# Refining a nanobody against an ArsR-family regulator

The target was an ArsR-family DNA-binding transcriptional regulator from Rhodospirillaceae, or possibly one domain of it: MNVNVDRLHEHTARAAALLKALGNDRRLLILCSLVDGEKTVGELETKVGLGQSALSQHLARLRRDGLVATRRAAQHIHYRLASTDVLAVIETLAALYCPGGAGPDGLMRGGPPEAPGETAPKGGG

The starting binder was a nanobody (VHH): QVQLVESGGGLVQPGGSLRLSCAASGFTSSLKVVAWFRQAPGKEREGVSWLIIGNGYKTYVDSVKDRFTISRHNANNTVYLQMNMLKPEDTAIYYCAAIAGNGHIYIEEDYNYWGQGTQVTVSS

Predicted structure:
């Protein structure tokens, strides 16, 4: 199968920017935490184990890069995944690193280890 | 190319229910997100519900949470919006839209494919 190199050049800057944004273990933890649904800043602090200042800096980076979005509910701001590219990459990483049922964030989940104990609907990704 | 066709709109009384359908055809394996948008008279079009095809994650705008349910029937490439407890404020043209490939899920301009819309009217 021949890859059309000219078409790849049109997308390489976009792909590189995505990979640079994902190339941090804290930001990967945040993104993996959002796979099963939106979360408030407080929920993310607990799930990721970061203080508010550090978390806020990473969220700002992710939002600026279009990888997460905010949604306001009356008294809370919720973060949610916003990029189809991030979803595809996380699914691929899960397949490479966690083929036994733990997600790509097996170290980051904090919940059920390698056992199939989660009942939440987490599609094939 | 992907084509989207909505159906199931109509007139219904407050408190009633409707189920909208969005039938997809063409290169549907490329679809990453299917969403419902609506445009009420005199207002800007707004997102209502989103379904991420890969993992099945669903989300909704607050005003329809617990009343609307988005779902997908894999065998016929159809996405549904079940609308319960309808209110006059839900009156709008409802559009099915989709992202194929890469895109920002919550930016309307990133949606590559759009249906023609189906009218929903909630009135006594």
């Amino acid at each position: 199968m021949n890859v059309n190199v000219d078409r790849l050049h049109e997308h390489t800057a976009r792909a590189a920017a995505l990979l640079k944004a994902l190339g941090n273990d804290r930001r990967l933890l945040i993104l993996c935490s959002l796979v099963d649904g939106e979360k408030t800043v407080g929920e993310l602090e607990t799930k990721v184990g970061l203080g508010q200042s550090a978390l806020s800096q990473h969220l700002a980076r992710l939002r600026r890069d279009g990888l997460v979005a905010t949604r306001r509910a009356a008294q809370h701001i919720h973060y949610r995944l916003a990029s189809t590219d991030v979803l595809a990459v996380i699914e691929t990483l899960a397949a490479l690193y966690c083929p036994g049922g733990a997600g790509p964030d097996g170290l980051m989940r904090g919940g059920p280890p390698e056992a199939p104990g989660e009942t939440a609907p987490k599609g094939g990704g | 190319q992907v084509q989207l066709v909505e159906s199931g709109g109509g007139l219904v009384q407050p408190g009633g229910s409707l189920r909208l359908s969005c039938a997809a055809s063409g290169f549907t394996s490329s679809l990453k997100v299917v969403a419902w948008f609506r445009q009420a008279p005199g207002k800007e079009r707004e997102g209502v519900s989103w379904l991420i095809i890969g993992n099945g994650y669903k989300t909704y705008v607050d005003s329809v949470k617990d009343r609307f349910t988005i779902s997908r029937h894999n065998a016929n490439n159809t996405v549904y919006l079940q609308m319960n407890m309808l209110k006059p404020e839900d009156t709008a043209i409802y559009y099915c839209a989709a992202i194929a490939g890469n895109g920002h899920i919550y930016i309307e301009e990133d949606y590559n494919y759009w249906g023609q819309g189906t009218q929903v009217t909630v009135s006594s």

In the starting model, the binder's CDR3 loop lay along target Arg80 to Thr84, making backbone hydrogen bonds with Ala82 and Thr84. CDR2 met target Asp36 to Glu38 and Leu87, while framework Asp62 formed a salt bridge with target Arg71. Numbering runs sequentially along each chain, without an antibody scheme. All structures and outcomes here were computed, not measured.

## CDR2 and CDR3 across the site

The first step, N55Y+G103R, came out far behind the start in the prediction. Binder Asn55 had only grazed the target, whereas binder Gly103 had hydrogen-bonded to target Thr84 through its backbone. The variant could not be placed reliably. Arginine may have crowded that close approach, though the two edits were not separated.

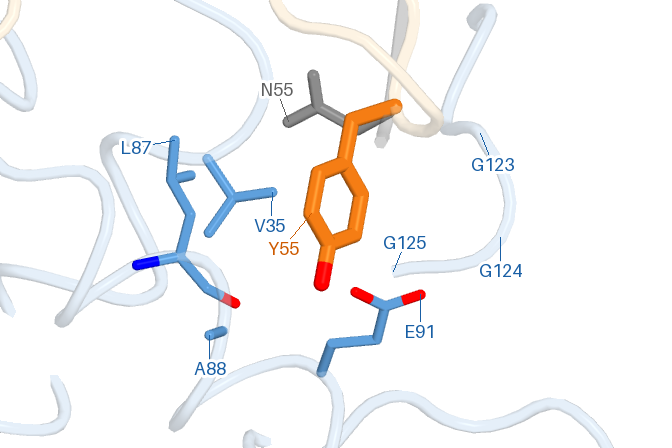
N55Y is overlaid on the earlier pose, with the old side chain gray, the new one orange and target residues, including Val35, Leu87 and Glu91, blue. In every panel, a dashed line is a polar contact in that particular model; the description keeps to bonds found in a majority of the models.

N55R+Y106R was also predicted to bind far more weakly than the start. Binder Tyr106 had rested against target Arg80 and Ala82, and the new model had no dependable binding mode. Placing a positive charge beside target Arg80 was one plausible cause.

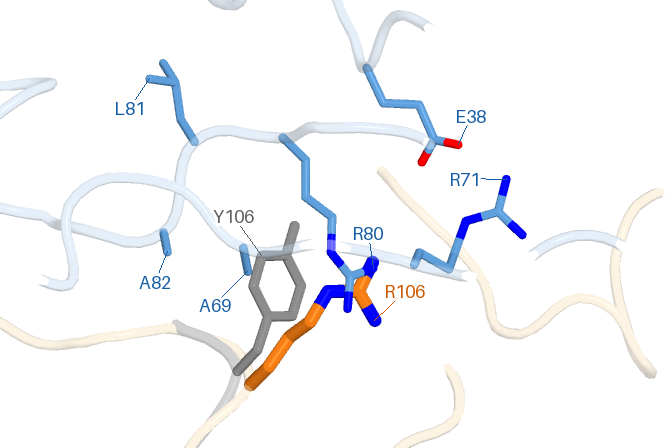
Y106R is overlaid on the earlier pose near target Arg71, Arg80 and Ala82.

Y57A+I105P was expected to be a much weaker binder. Binder Tyr57 had covered target Asp36 and Gly37 and hydrogen-bonded to the Glu38 backbone, while binder Ile105 had paired its backbone with target Ala82. No convincing complex emerged. Proline lacks an amide hydrogen and restricts the chain, so it may have disrupted that pairing.

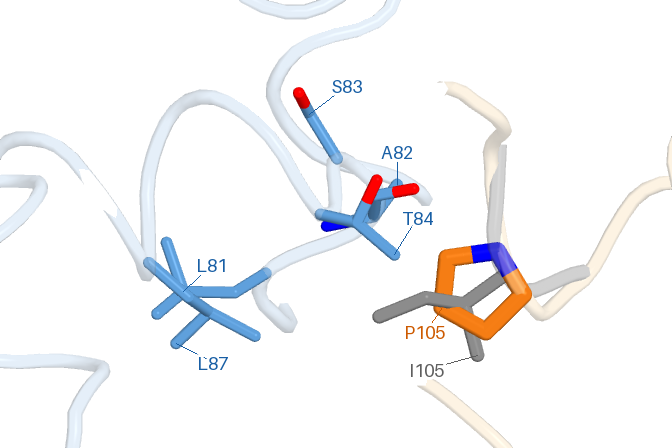
I105P is superimposed on the earlier pose beside target Leu81 to Thr84.

I52P+I99L came out ahead in the prediction and became the running best. In CDR2, Pro52 leaned on target Leu87 as isoleucine had. In CDR3, Leu99 settled against target Thr84, which Ile99 had scarcely reached. Leucine branches farther from the backbone, perhaps suiting threonine's methyl group better, but neither edit was tested alone.

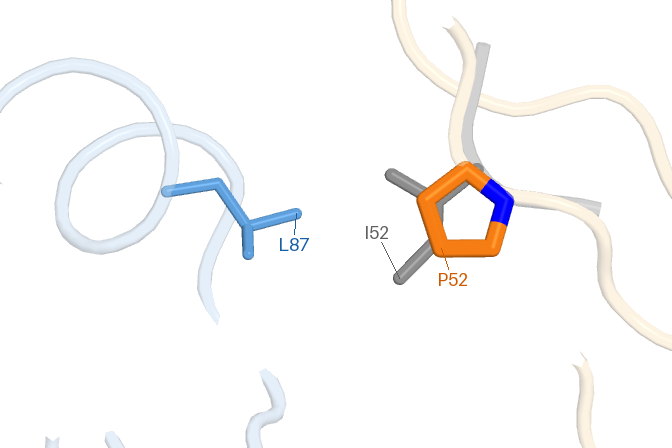
I52P is shown next to target Leu87.

## Around target Ala82 and Thr84

With L99H+Y106E, the design was predicted to bind far more weakly than the running best. Binder Leu99 had touched target Thr84, and binder Tyr106 had lain across target Ala69, Arg80 and Ala82. The variant's placement was uncertain. Glutamate might seem a natural partner for arginine, but both edits put more polar groups where nonpolar packing probably mattered.

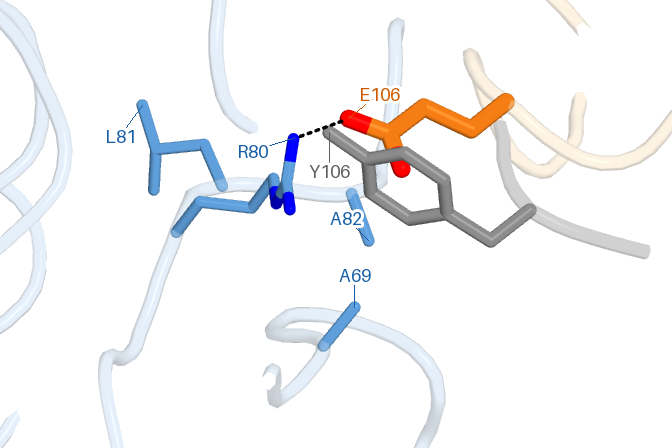
Y106E is shown with target Ala69, Arg80, Leu81 and Ala82.

H104V fell far behind in the prediction. This CDR3 histidine had contacted target Gly66 and Ala82, and replacing it was enough to leave no trustworthy complex. The shorter, beta-branched valine may have lacked the reach or altered the loop's shape.

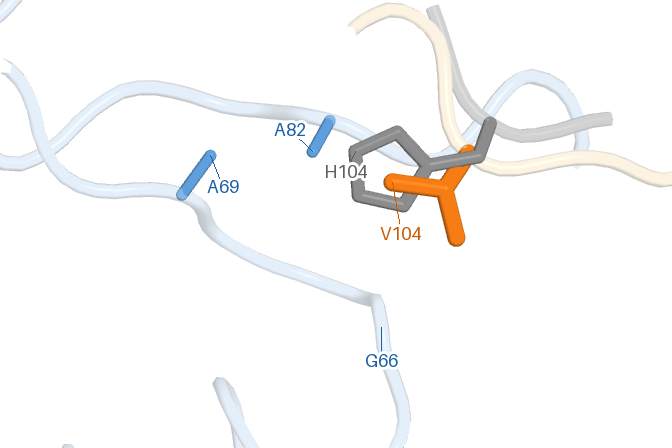
H104V appears near target Gly66, Ala69 and Ala82.

Y57G+G103F was expected to be a far weaker binder. Binder Tyr57 had sat on target Asp36 and Gly37, and binder Gly103 had bonded to target Thr84, but the variant found no reliable position. Like arginine earlier, phenylalanine may have been too large for the glycine's place, although the other edit could have contributed.

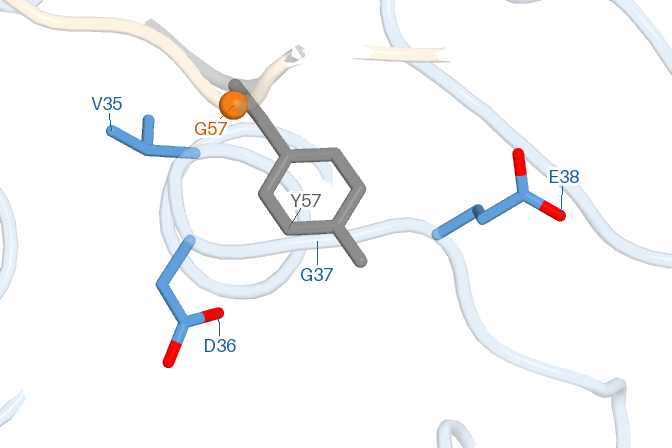
Y57G is overlaid on the earlier pose beside target Val35 to Glu38.

The next step, V33I+I105P, came out far behind in the prediction. CDR1 Val33 had merely brushed target Thr84, whereas binder Ile105 had supplied the backbone bond to target Ala82. As with the previous Pro105 variant, the complex could not be modelled with confidence, which strengthened the suspicion against proline there.

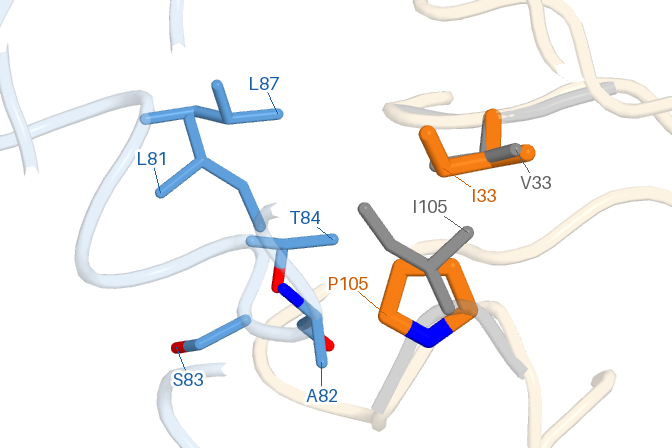
V33I+I105P is superimposed on the earlier pose near target Ala82, Thr84 and Leu87.

## CDR2 between target Val35 and Leu87

Y57A alone was predicted to bind more tightly, and it joined I52P+I99L in the running best. Where tyrosine had covered target Asp36 and Gly37, binder Ala57 kept the Asp36 contact and gained a backbone-to-backbone hydrogen bond with target Val35. Removing the ring apparently let the main chains approach. This also pointed to proline as the problem in Y57A+I105P, albeit on a different background.

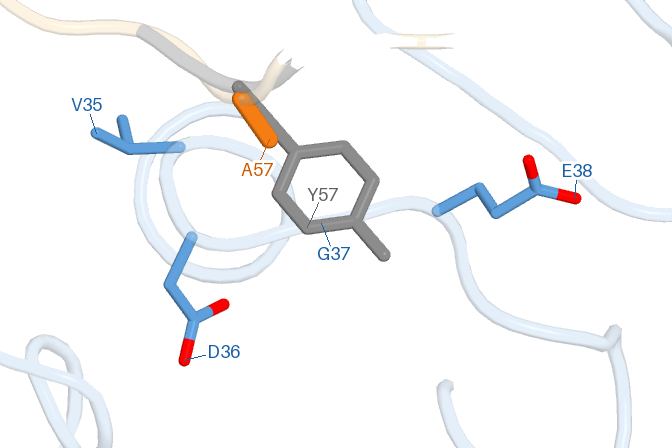
Y57A is shown against target Val35, Asp36, Gly37 and Glu38.

P52I+G54M was expected to be a much weaker binder than the new running best. Binder Ile52 still touched target Leu87, and binder Met54 reached target Leu87 and Glu91, where glycine had made no lasting contact. However, the binder shifted, losing the Ala57 bond to target Val35 and CDR3 contacts with target Gly66 and Ala69. Those losses probably outweighed the added packing.

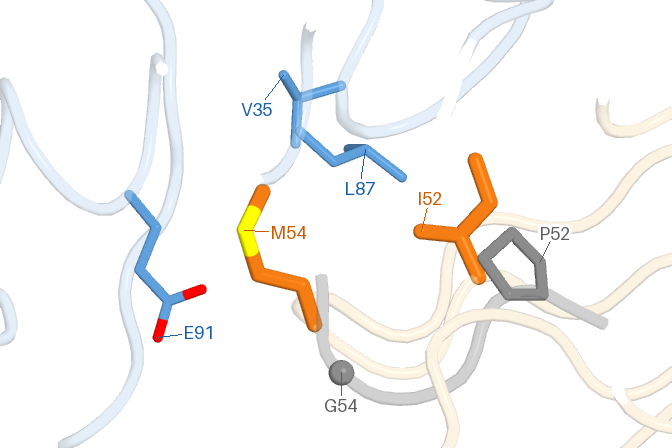
P52I+G54M is shown with target Val35, Leu87 and Glu91.

## The target's Arg80 strand and neighboring helix

Y106M was predicted to bind far more weakly. Binder Tyr106 had spanned target Ala69, Arg80 and Ala82, and with methionine no credible arrangement was found. This single edit suggested that a flexible hydrophobic chain could not replace a flat ring here.

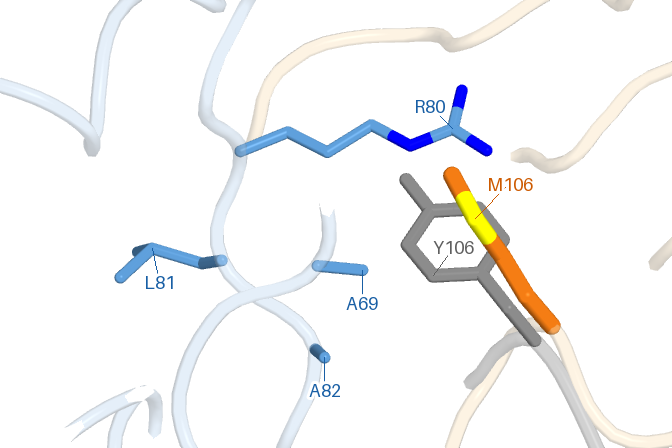
Y106M is overlaid on the earlier pose beside target Ala69, Arg80 and Ala82.

N102S+Y106F came out ahead in the prediction, and both edits were carried forward. The pose moved, and binder Ser102 hydrogen-bonded to target Arg14 and Asp85, which asparagine had only skimmed in the running best. Binder Phe106 retained the contacts with target Ala69, Arg80 and Ala82, so the tyrosine hydroxyl seemed dispensable. The compact serine may have fitted its charged neighbors better, but its contribution was not isolated.

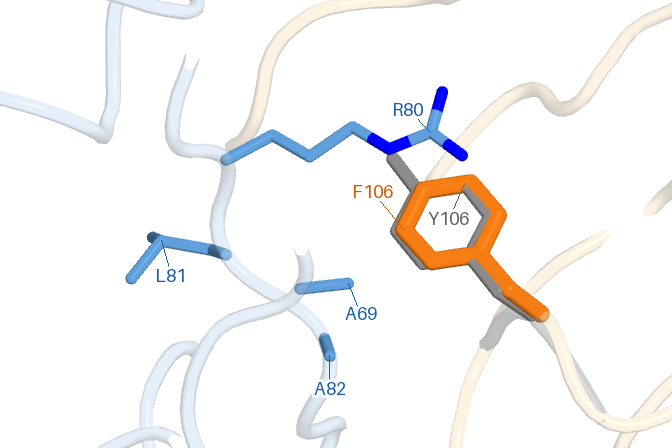
Y106F appears with target Ala69, Arg80, Leu81 and Ala82.

N55F+F106W was expected to be a stronger binder still and became the running best. Binder Asn55 had by then been touching target Val35 and Leu87, with a hydrogen bond to the latter's backbone. Phe55 instead spread over a largely nonpolar target patch of Val35, Ile90, Glu91, Ala94, Gly103 and Pro104.

Binder Trp106 gave up target Ala69 but stayed on Arg80 and Ala82 and hydrogen-bonded to the Leu81 backbone, as an indole NH can and a phenyl ring cannot. Elsewhere, binder Pro52 left target Leu87, binder His104 left target Gly66, and binder Lys65 no longer sat near the like-charged target Arg71. Either edit, or both, could have produced the gain.

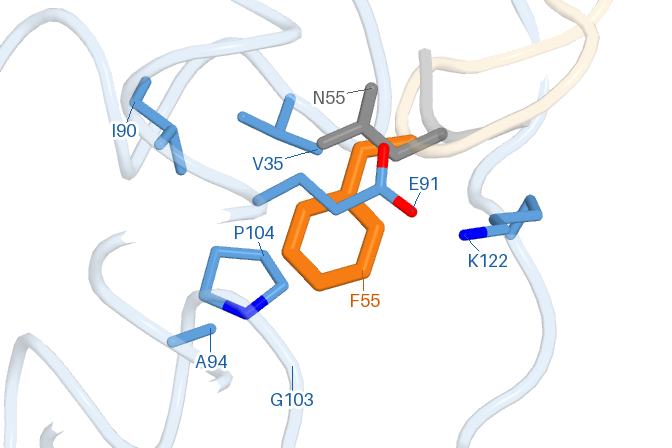
N55F is shown among target Val35, Ile90, Glu91, Ala94, Gly103 and Pro104.

G56I+I105F fell far behind the running best in the prediction. Binder Ile56 reached target Asp105, whereas glycine had hardly met the target. Binder Phe105 kept the backbone bond to target Ala82 and extended its contacts across Leu81 to Thr84 and Leu87. Yet binder Phe55 traded target Ala94 and Gly103 for Leu87, and binder Ala57 lost its bond to target Val35. The extra bulk seemed to have unseated CDR2.

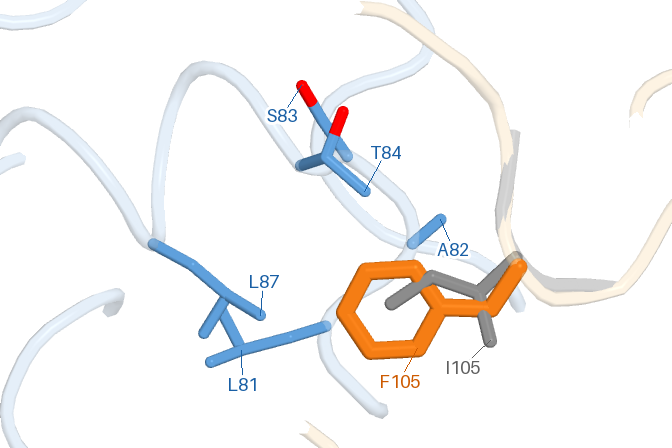
I105F is shown alongside target Leu81 to Thr84 and Leu87.

K32Y+G56D was predicted to bind more weakly than the running best. In CDR1, Tyr32 kept lysine's contact with target Thr84 and added Ala88, while binder Asp56 lightly touched target Val35 and Asp36. The binder shifted, and its Phe55 slid from target Ala94, Gly103 and Pro104 onto Leu87. That displacement, or repulsion between the aspartates, may have been responsible.

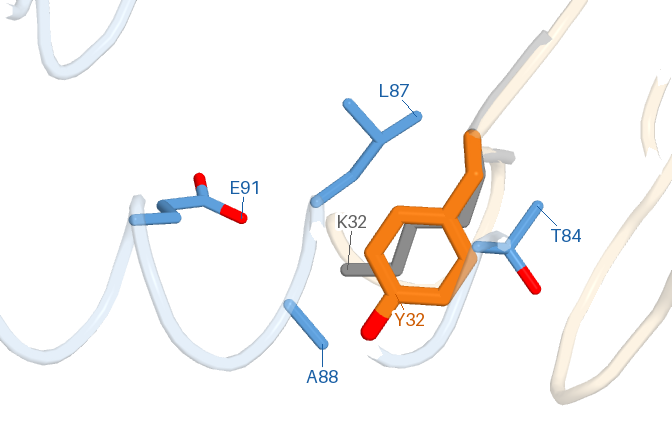
K32Y is shown near target Thr84, Leu87, Ala88 and Glu91, with the old binder laid onto the new pose.

## The whole interface

The best design overall carried I52P+N55F+Y57A+I99L+N102S+Y106W. It came out far ahead of the start in the prediction, with a confidently modelled interface.

Its sequence was: QVQLVESGGGLVQPGGSLRLSCAASGFTSSLKVVAWFRQAPGKEREGVSWLPIGFGAKTYVDSVKDRFTISRHNANNTVYLQMNMLKPEDTAIYYCAALAGSGHIWIEEDYNYWGQGTQVTVSS

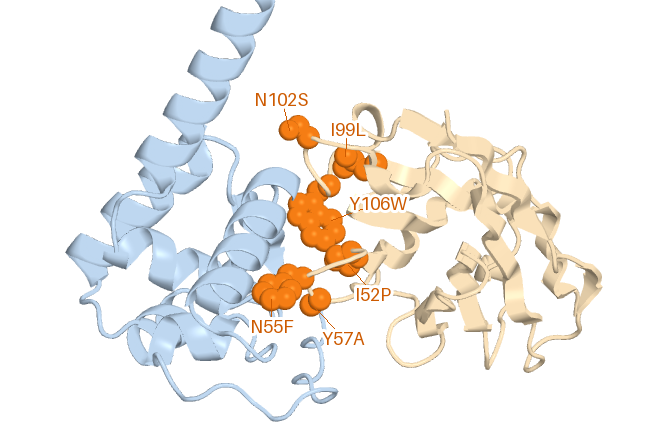
The final complex is shown with the target pale blue, the binder pale orange and side chains that differ from the start as orange spheres.

The predictions favored a CDR3 whose backbone bonded to target Ala82 and Thr84 through binder Gly101, Gly103 and Ile105. Around that core, the preferred binder had histidine at 104 and an aromatic ring at 106 against target Arg80. Leucine at 99 and a small hydrogen-bonding residue at 102 were favored as parts of paired edits. Binder Lys32 remained on target Thr84, and binder Asp62 stayed paired with target Arg71.

In CDR2, the predictions favored alanine at 57, allowing a backbone bond to target Val35, and, alongside Trp106, phenylalanine at 55 on the patch around target Ile90 and Ala94. They disfavored valine at binder position 104 and nonaromatic residues at 106. On the evidence of paired edits, they also disfavored bulk at 54, 56 or 103 and proline or phenylalanine at 105. Added contacts did not pay off in the models when they cost the backbone bond to target Val35 or pulled binder Phe55 from its seat.